The antibody covers a mostly continuous patch at the start of the target's chain: the N-terminal residues, the short helix that follows and the strand after that, with neighboring strand, loop and helix residues around the edge. It's a mixed surface, with small and greasy side chains next to charged ones, so a binder has to fill space and handle charge at once. The target is a DUF1851 domain-containing protein from Micrococcales. Everything below, structures and outcomes alike, is computed by a structure prediction model; no assay has measured any of it.

Target sequence: MIGSAQWIEHRRGDGELLGWMAPEGDGFVVIDLLGRTRSDEVDWLTAEETLEEIGLGFLADPFELRLSDGRWLPVRIAELSPESIRVTRDDWGAADIEEREFSLPFPIPEVLRPKLN

Starting antibody, heavy then light variable domain: VH: DVQLQESGPSLVKPSQTLSLTCSVTGDSIEFFGYSWIRKFPGNRLEYMGYVDFDGETYYNPSLKSRISITRDTSKNQYYLDLNSVTTEDTATYYCANENLDYWGQGTLVTVSA VL: DIVLTQSPATLSVTPGNSVSLSCRASQSIYRVLHWYQQKSHESPRLLIKYAKNLMSGIPSRFSGSGSGTDFTLSINSVETEDFGMYFCQQSLNFPYTFGGGTKLEIK

Predicted starting complex, target first:
């Protein structure tokens, strides 16, 4: 939606990118490495602190991908880049499909979501 | 490696449209945004505008009625059109990526009768 | 528009000495300020992003500091290849703007 040139990078003290702060109104919204908005409009310091609190651990969480037939396939994030989000199957072969990996656009599309419980 | 290269005329007459092409190699422009910047005689830099990966455009208000940035993803090129030029548009024109860490070599465009 | 004022306009230095270049913003831009070098007949080269983050391949004699409205680019032990123009640029508010530049020249 907004161009990445308008997204302000925020890095941890070790130099690792945590995500972005995008100008919104009189403040900023927090955007994580999947391109998800993770806050309402907050001030600069709160935006930085929110990214520090979120961290990067969520990238190891299970996700699910909606297939063209409407099923939700368990997946895990394998690779992130400005070009794509790659996921791999995490269903142990249960779904009757041949594909093992899927390439998705960045930011995260609605067909890819965290797996709840 | 990403490379950007400007091309187009070096001389344009007043009142004409200045048209430049930026050719991008090493990345597909479908995934990234790109900018036009110009440097006037006397070393003043002006950010002209930007087209994002979705094709949405953002123009410096000082140029808004005269500027158009477009792209052709099949040719991996994006373009600058600047209408109704005057001698004050004489400058070196650069294309660059959205983060301004990759710049073309620049092309000098002189506006003169 | 956010105005960036660079000083001095020209800075003459003997190689081996250290220098500091100033950039001041007309309003707070937090740390959203970037530094570029432009040598004669070359394109601008990004040196430092977000006030202090040194870009890959840039010599460690370059460093940046500041936040808010006052920013400094420092060059320790200037080398002959460092001579040229230096520009600051903000990307907090559109339109993005550049400072007027500081020319670093041999004394």

Numbering simply counts along each chain as shown. In the starting antibody, the light chain does much of the work. Light Y30 packs on target F28 and W44, and light V32 on I8 and W44. Light R31 hydrogen-bonds to H10 and to the backbone of E9, packs on W44 and forms a salt bridge with E48. Light Y50 packs on I8 and E9, and its side chain hydrogen-bonds to the backbone of W7 and E9. On the heavy chain, F32 packs on E83 and E98 on A5, while D27 sits near E83, an unhelpful pairing of like charges. This antibody is the first parent sequence.

Step 1 is light V32I, in CDR-L1. The valine packs on target I8 and W44. The substitution scores far below the parent sequence, which stays unchanged. The model no longer settles on a confident placement, so there are no new contacts to read. Isoleucine is just as greasy but larger, so the likely problem is space.

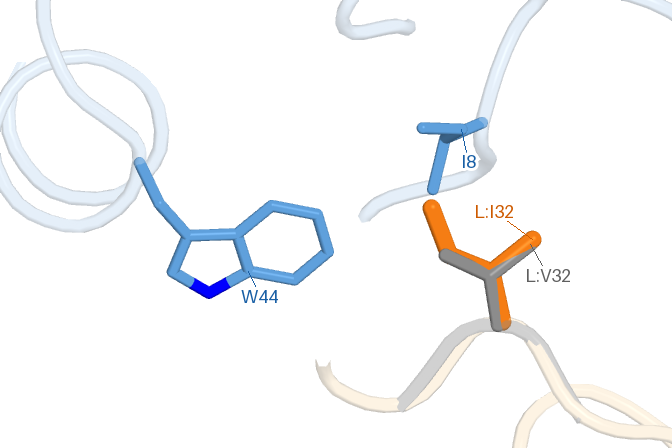
Light V32I laid onto the earlier pose, with the old side chain in gray, the new one in orange and target I8 and W44 in blue. Here and below, any dashes link polar atoms that lie close in one sampled model; the text goes by what most predictions agree on, which may be fewer bonds.

Step 2 is light L92I, in CDR-L3. The leucine only grazes target I8 and F28. Even so, the change is predicted to destabilize the complex strongly, and L92 stays. No reliable pose comes back. The two side chains have the same atoms in a different branching pattern, so shape may matter here, though such light contacts don't really explain so large a drop.

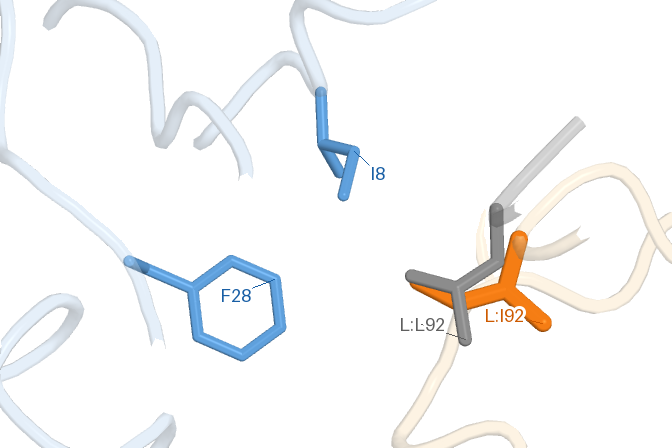
Close-up of light L92I with target I8 and F28.

Step 3 is light Y30L, back in CDR-L1, where the tyrosine packs on target F28 and W44. Predicted affinity decreases sharply, and the parent sequence keeps its tyrosine. The variant has no dependable pose. Leucine is greasy but has neither the ring nor the hydroxyl of tyrosine, and it probably makes a poorer partner for two aromatic target residues.

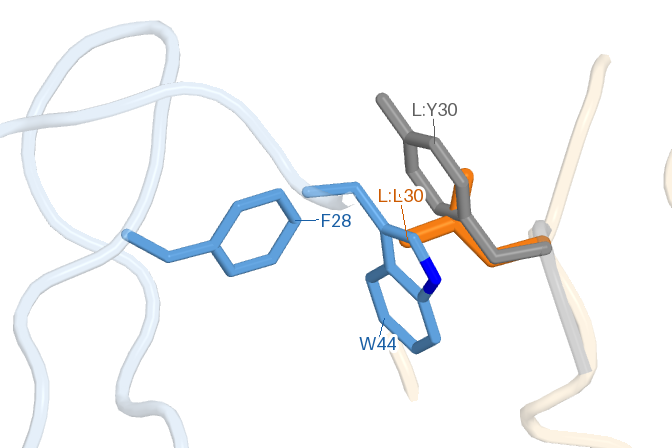
Light Y30L laid onto the earlier pose, with target F28 and W44.

Step 4 is light Y50Q, in CDR-L2. This tyrosine packs on target I8 and E9 while its side chain hydrogen-bonds to the backbone of W7 and E9. The glutamine version falls far below the parent sequence and is not kept. The model can't place it with confidence. Glutamine can still hydrogen-bond, but it has no aromatic ring to lay against I8, which is the likeliest loss.

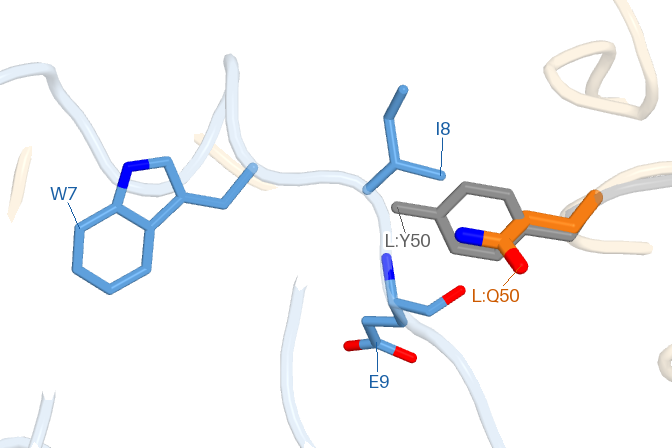
Light Y50Q laid onto the earlier pose, with target W7, I8 and E9.

Step 5 moves to the heavy chain with D54N, in CDR-H2. The aspartate makes no steady contact with the target. The substitution scores below the parent sequence, a clear drop though not among the large ones, and D54 remains. The predicted placement is lost too. The change removes a negative charge at nearly constant size, but with no contact to point to, the cause stays open.

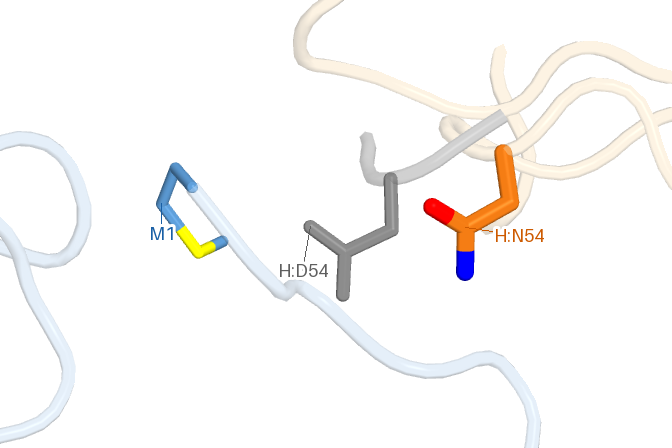
Close-up of heavy D54N with target M1.

Step 6 is light R31N, in CDR-L1. The arginine has the richest set of contacts in the parent sequence: hydrogen bonds to H10 and the backbone of E9, packing on W44 and a salt bridge with E48. Predicted affinity is essentially unchanged, so the parent sequence keeps its arginine. N31 still packs on W44 but loses the other contacts, while heavy Y50 picks up a hydrogen bond to target Q6. Asparagine is shorter and uncharged, so losing the salt bridge makes sense; the new heavy-chain contact may offset part of the loss.

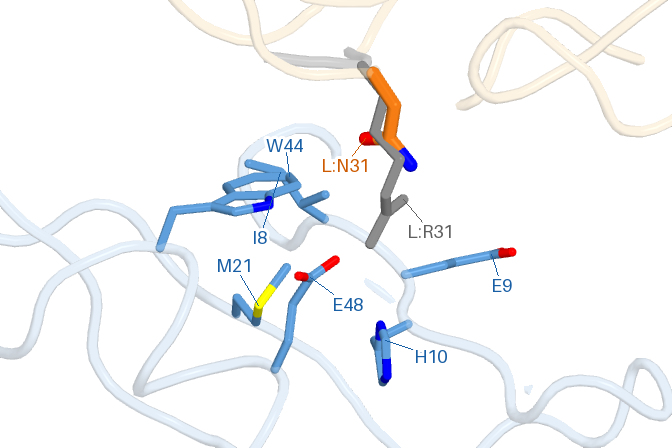
Close-up of light R31N with target I8, E9, H10, M21, W44 and E48.

Step 7 is light Y96E, in CDR-L3, where the tyrosine lightly touches target A5 and Q6. The variant is predicted to destabilize the complex by a wide margin, and it is dropped. It yields no trustworthy pose. Glutamate puts a negative charge beside a small nonpolar alanine and a neutral glutamine, neither of which can balance it.

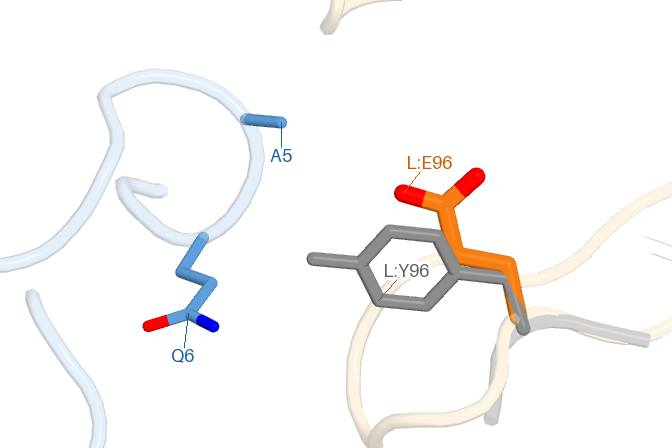
Light Y96E laid onto the earlier pose, with target A5 and Q6.

Step 8 returns to light Y30 with Y30F, which keeps the ring facing target F28 and W44 and removes only the hydroxyl. It scores far below the parent sequence, so tyrosine stays. Again the model finds no firm placement. The hydroxyl seems to matter, but the listed contacts are packing only and don't show what it does.

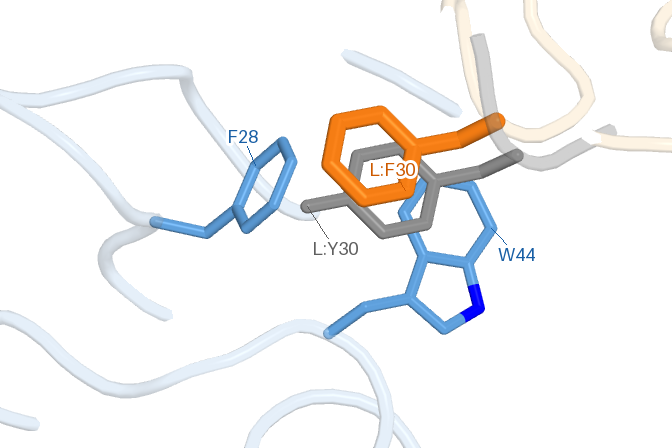
Close-up of light Y30F with target F28 and W44.

Step 9 is light L92A, at the CDR-L3 position that grazes target I8 and F28. There is a large decrease in predicted affinity, and the leucine is retained. No confident pose emerges. Alanine is much smaller and probably leaves space unfilled. Taken with L92I, this suggests that leucine's size and shape both count, even though its direct contacts are slight.

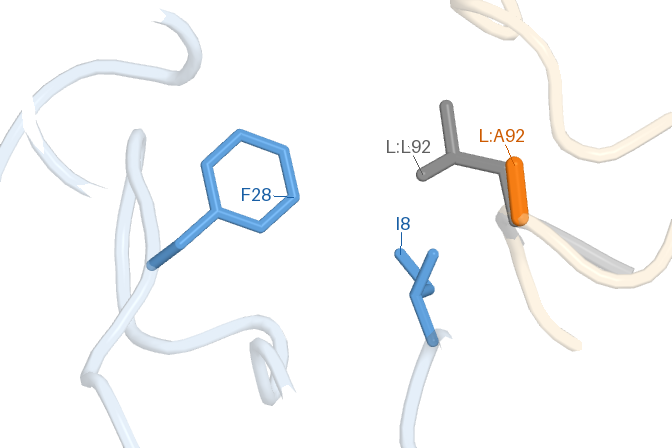
Light L92A laid onto the earlier pose, with target I8 and F28.

Step 10 is heavy Y50R, in CDR-H2. In the parent sequence this tyrosine has no steady target contact. Arginine here scores far below the parent and isn't carried forward. The complex has no settled pose. The swap trades an aromatic ring for a long, positively charged chain, which may suit the site poorly, but the contacts don't account for the size of the effect.

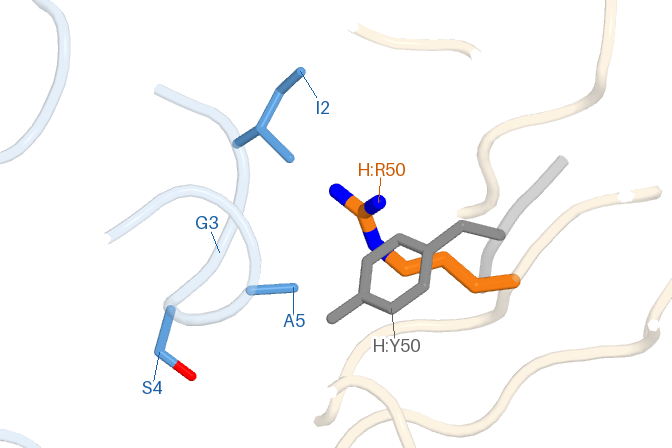
Close-up of heavy Y50R with target I2, G3, S4 and A5.

Step 11 is light Y30W, which puts a larger aromatic where tyrosine packs on target F28 and W44. It is predicted to destabilize the complex severely, and the parent sequence is unchanged. The pose is once more unreliable. Tryptophan is bulkier and lacks the tyrosine hydroxyl, and either difference could be to blame. Being aromatic is evidently not enough at this position.

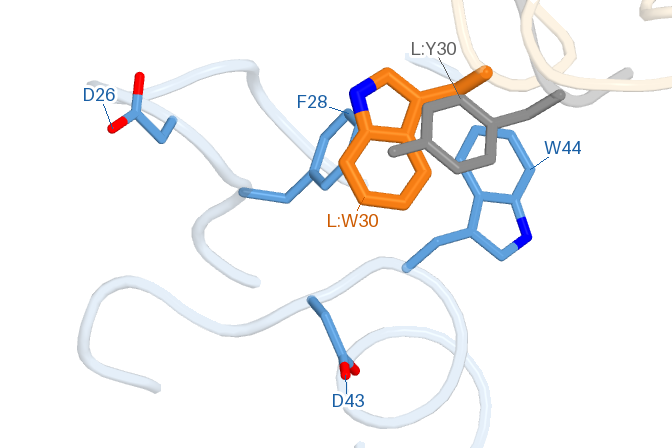
Close-up of light Y30W with target D26, F28, D43 and W44.

Step 12 is light Y30S, which keeps a hydroxyl but removes the ring that meets F28 and W44. Predicted affinity drops steeply here as well, and Y30 stays. No usable placement results. Serine is too small to replace the packing, so a hydroxyl without the ring doesn't rescue the position either.

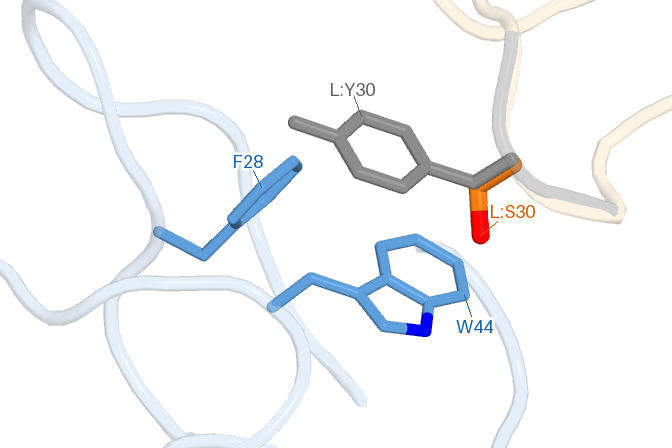
Light Y30S laid onto the earlier pose, with target F28 and W44.

Step 13 is light Y50I, in CDR-L2, where the tyrosine packs on target I8 and E9 and hydrogen-bonds to the backbone of W7 and E9. The result lies far below the parent sequence, so the tyrosine is kept. The model gives no pose worth interpreting. Isoleucine is greasy enough for I8, but its side chain can't hydrogen-bond at all, and it has no ring.

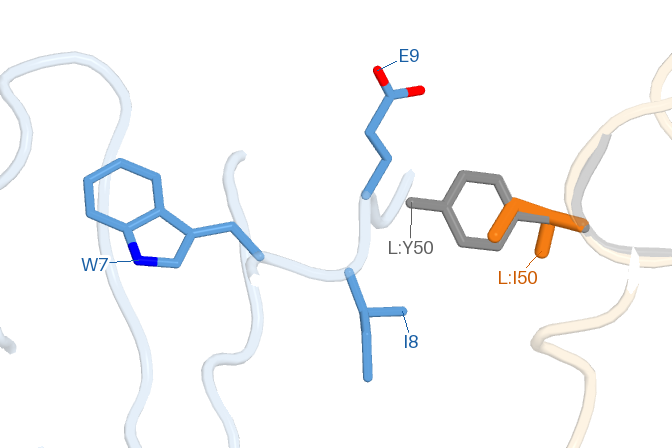
Light Y50I laid onto the earlier pose, with target W7, I8 and E9.

Step 14 is light Y96D, in CDR-L3, beside target A5 and Q6. The complex is predicted to be much less stable, and the substitution is discarded. As with glutamate, the placement is lost. Aspartate is shorter but carries the same negative charge, which fits the idea that this spot disfavors an acid.

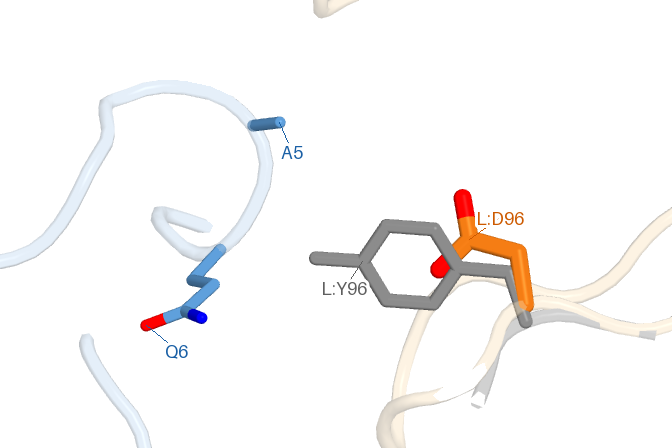
Light Y96D laid onto the earlier pose, with target A5 and Q6.

Step 15 is light N53I, in CDR-L2. The asparagine has no steady contact with the target. This variant scores above the parent sequence and replaces it, so light I53 is carried forward. I53 itself only brushes target R11. Elsewhere, heavy Y50 gains a hydrogen bond to Q6 and heavy E98 packs on S4, while light K49 comes near R11, a pairing of like charges. The direct contact is too slight to explain the gain; the heavy-chain contacts may contribute.

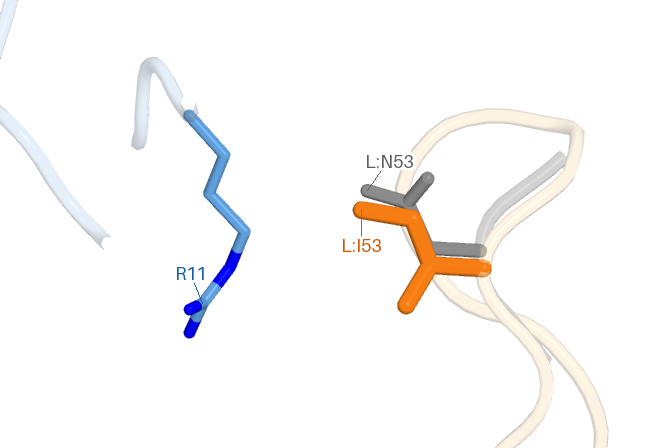
Close-up of light N53I with target R11.

Step 16 is light Y96F, made in the parent sequence that now carries I53. There, Y96 packs on target A5. Predicted affinity increases, and F96 joins I53 in the parent sequence. The phenylalanine packs on both A5 and Q6. On the heavy chain, Y50 now packs on G3, F53 packs on S4, and the Y58 side chain hydrogen-bonds to the backbone of G3. Phenylalanine keeps the ring and sheds a polar hydroxyl, which plausibly suits the nonpolar A5.

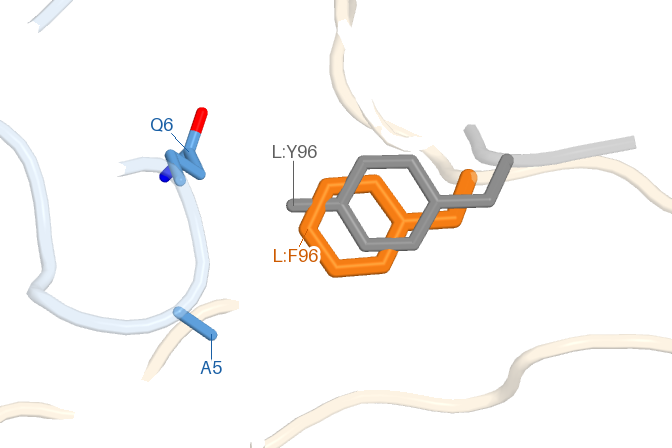
Close-up of light Y96F with target A5 and Q6.

Step 17 is light Y50W, made with I53 and F96 in place. Here Y50 packs on target I8 and E9, and its side chain hydrogen-bonds to the backbone of E9. The variant comes out below the parent sequence, a plain drop, and is not adopted. W50 keeps the packing but loses that hydrogen bond. Light K49 loses its salt bridge with E9 and its proximity to R11, and heavy Y50 loses its hydrogen bond to Q6. In return, light Y30 packs on F28, and the backbone of light L92 hydrogen-bonds to Q6. Tryptophan supplies a ring but no hydroxyl, so the lost polar contacts are a likely cause.

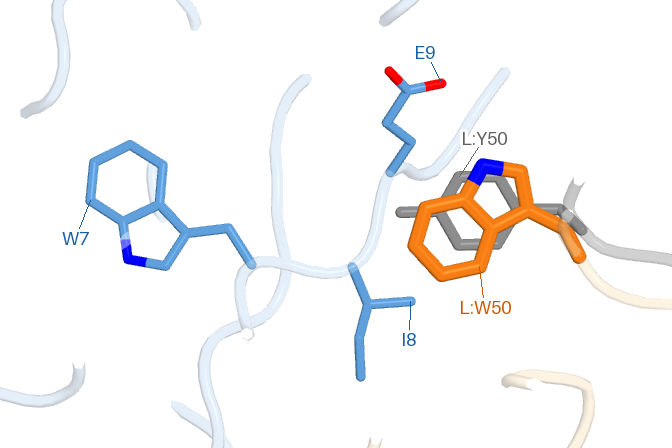
Close-up of light Y50W with target W7, I8 and E9.

The best design overall is therefore the starting antibody with two light-chain substitutions, N53I and Y96F. It is predicted to bind far better than the starting antibody, and the model has moderate confidence in its interface.

Best design, heavy then light variable domain: VH: DVQLQESGPSLVKPSQTLSLTCSVTGDSIEFFGYSWIRKFPGNRLEYMGYVDFDGETYYNPSLKSRISITRDTSKNQYYLDLNSVTTEDTATYYCANENLDYWGQGTLVTVSA VL: DIVLTQSPATLSVTPGNSVSLSCRASQSIYRVLHWYQQKSHESPRLLIKYAKILMSGIPSRFSGSGSGTDFTLSINSVETEDFGMYFCQQSLNFPFTFGGGTKLEIK

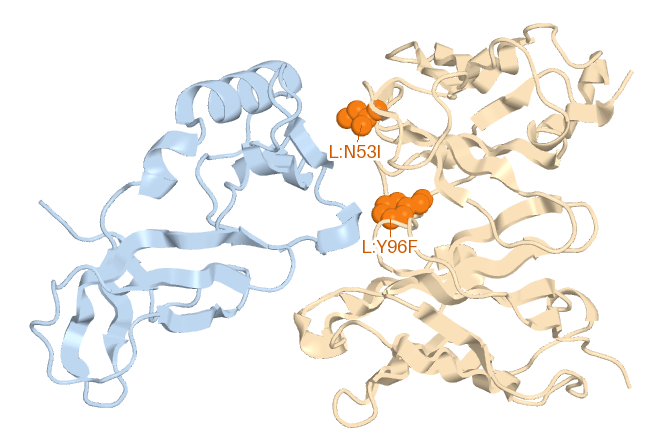
The whole final complex, with the target in pale blue, the binder in pale orange and the side chains that differ from the start shown as orange spheres.

What does this target want from a binder? Around F28 and W44, the predictions favor tyrosine at light 30: leucine, serine, phenylalanine and tryptophan all do much worse, so neither a ring nor a hydroxyl is enough alone. Valine is favored at light 32, where the one larger side chain tried fails. Against I8 and E9, light 50 wants a side chain that both packs and hydrogen-bonds to the target's backbone, and tyrosine does both. Near A5 and Q6, light 96 favors an uncharged aromatic, with phenylalanine ahead of tyrosine and both acids to be avoided. Light 92 is best left as leucine, though its contacts don't fully say why. Light R31 looks valuable on paper, yet asparagine scores about the same, so a long contact list doesn't prove that a residue is essential. Isoleucine at light 53 helps for reasons that remain unclear.

On the heavy chain, the final model has Y50, F53, Y58 and E98 gathered around G3, S4, A5 and Q6. Of these, only Y50 was varied, and arginine there is strongly disfavored. D54 is better kept than changed to asparagine, even without a visible contact. Overall, the predictions favor well-fitted aromatics with hydrogen bonds where the target's backbone is within reach, and they warn against adding bulk at light 32 or negative charge beside A5.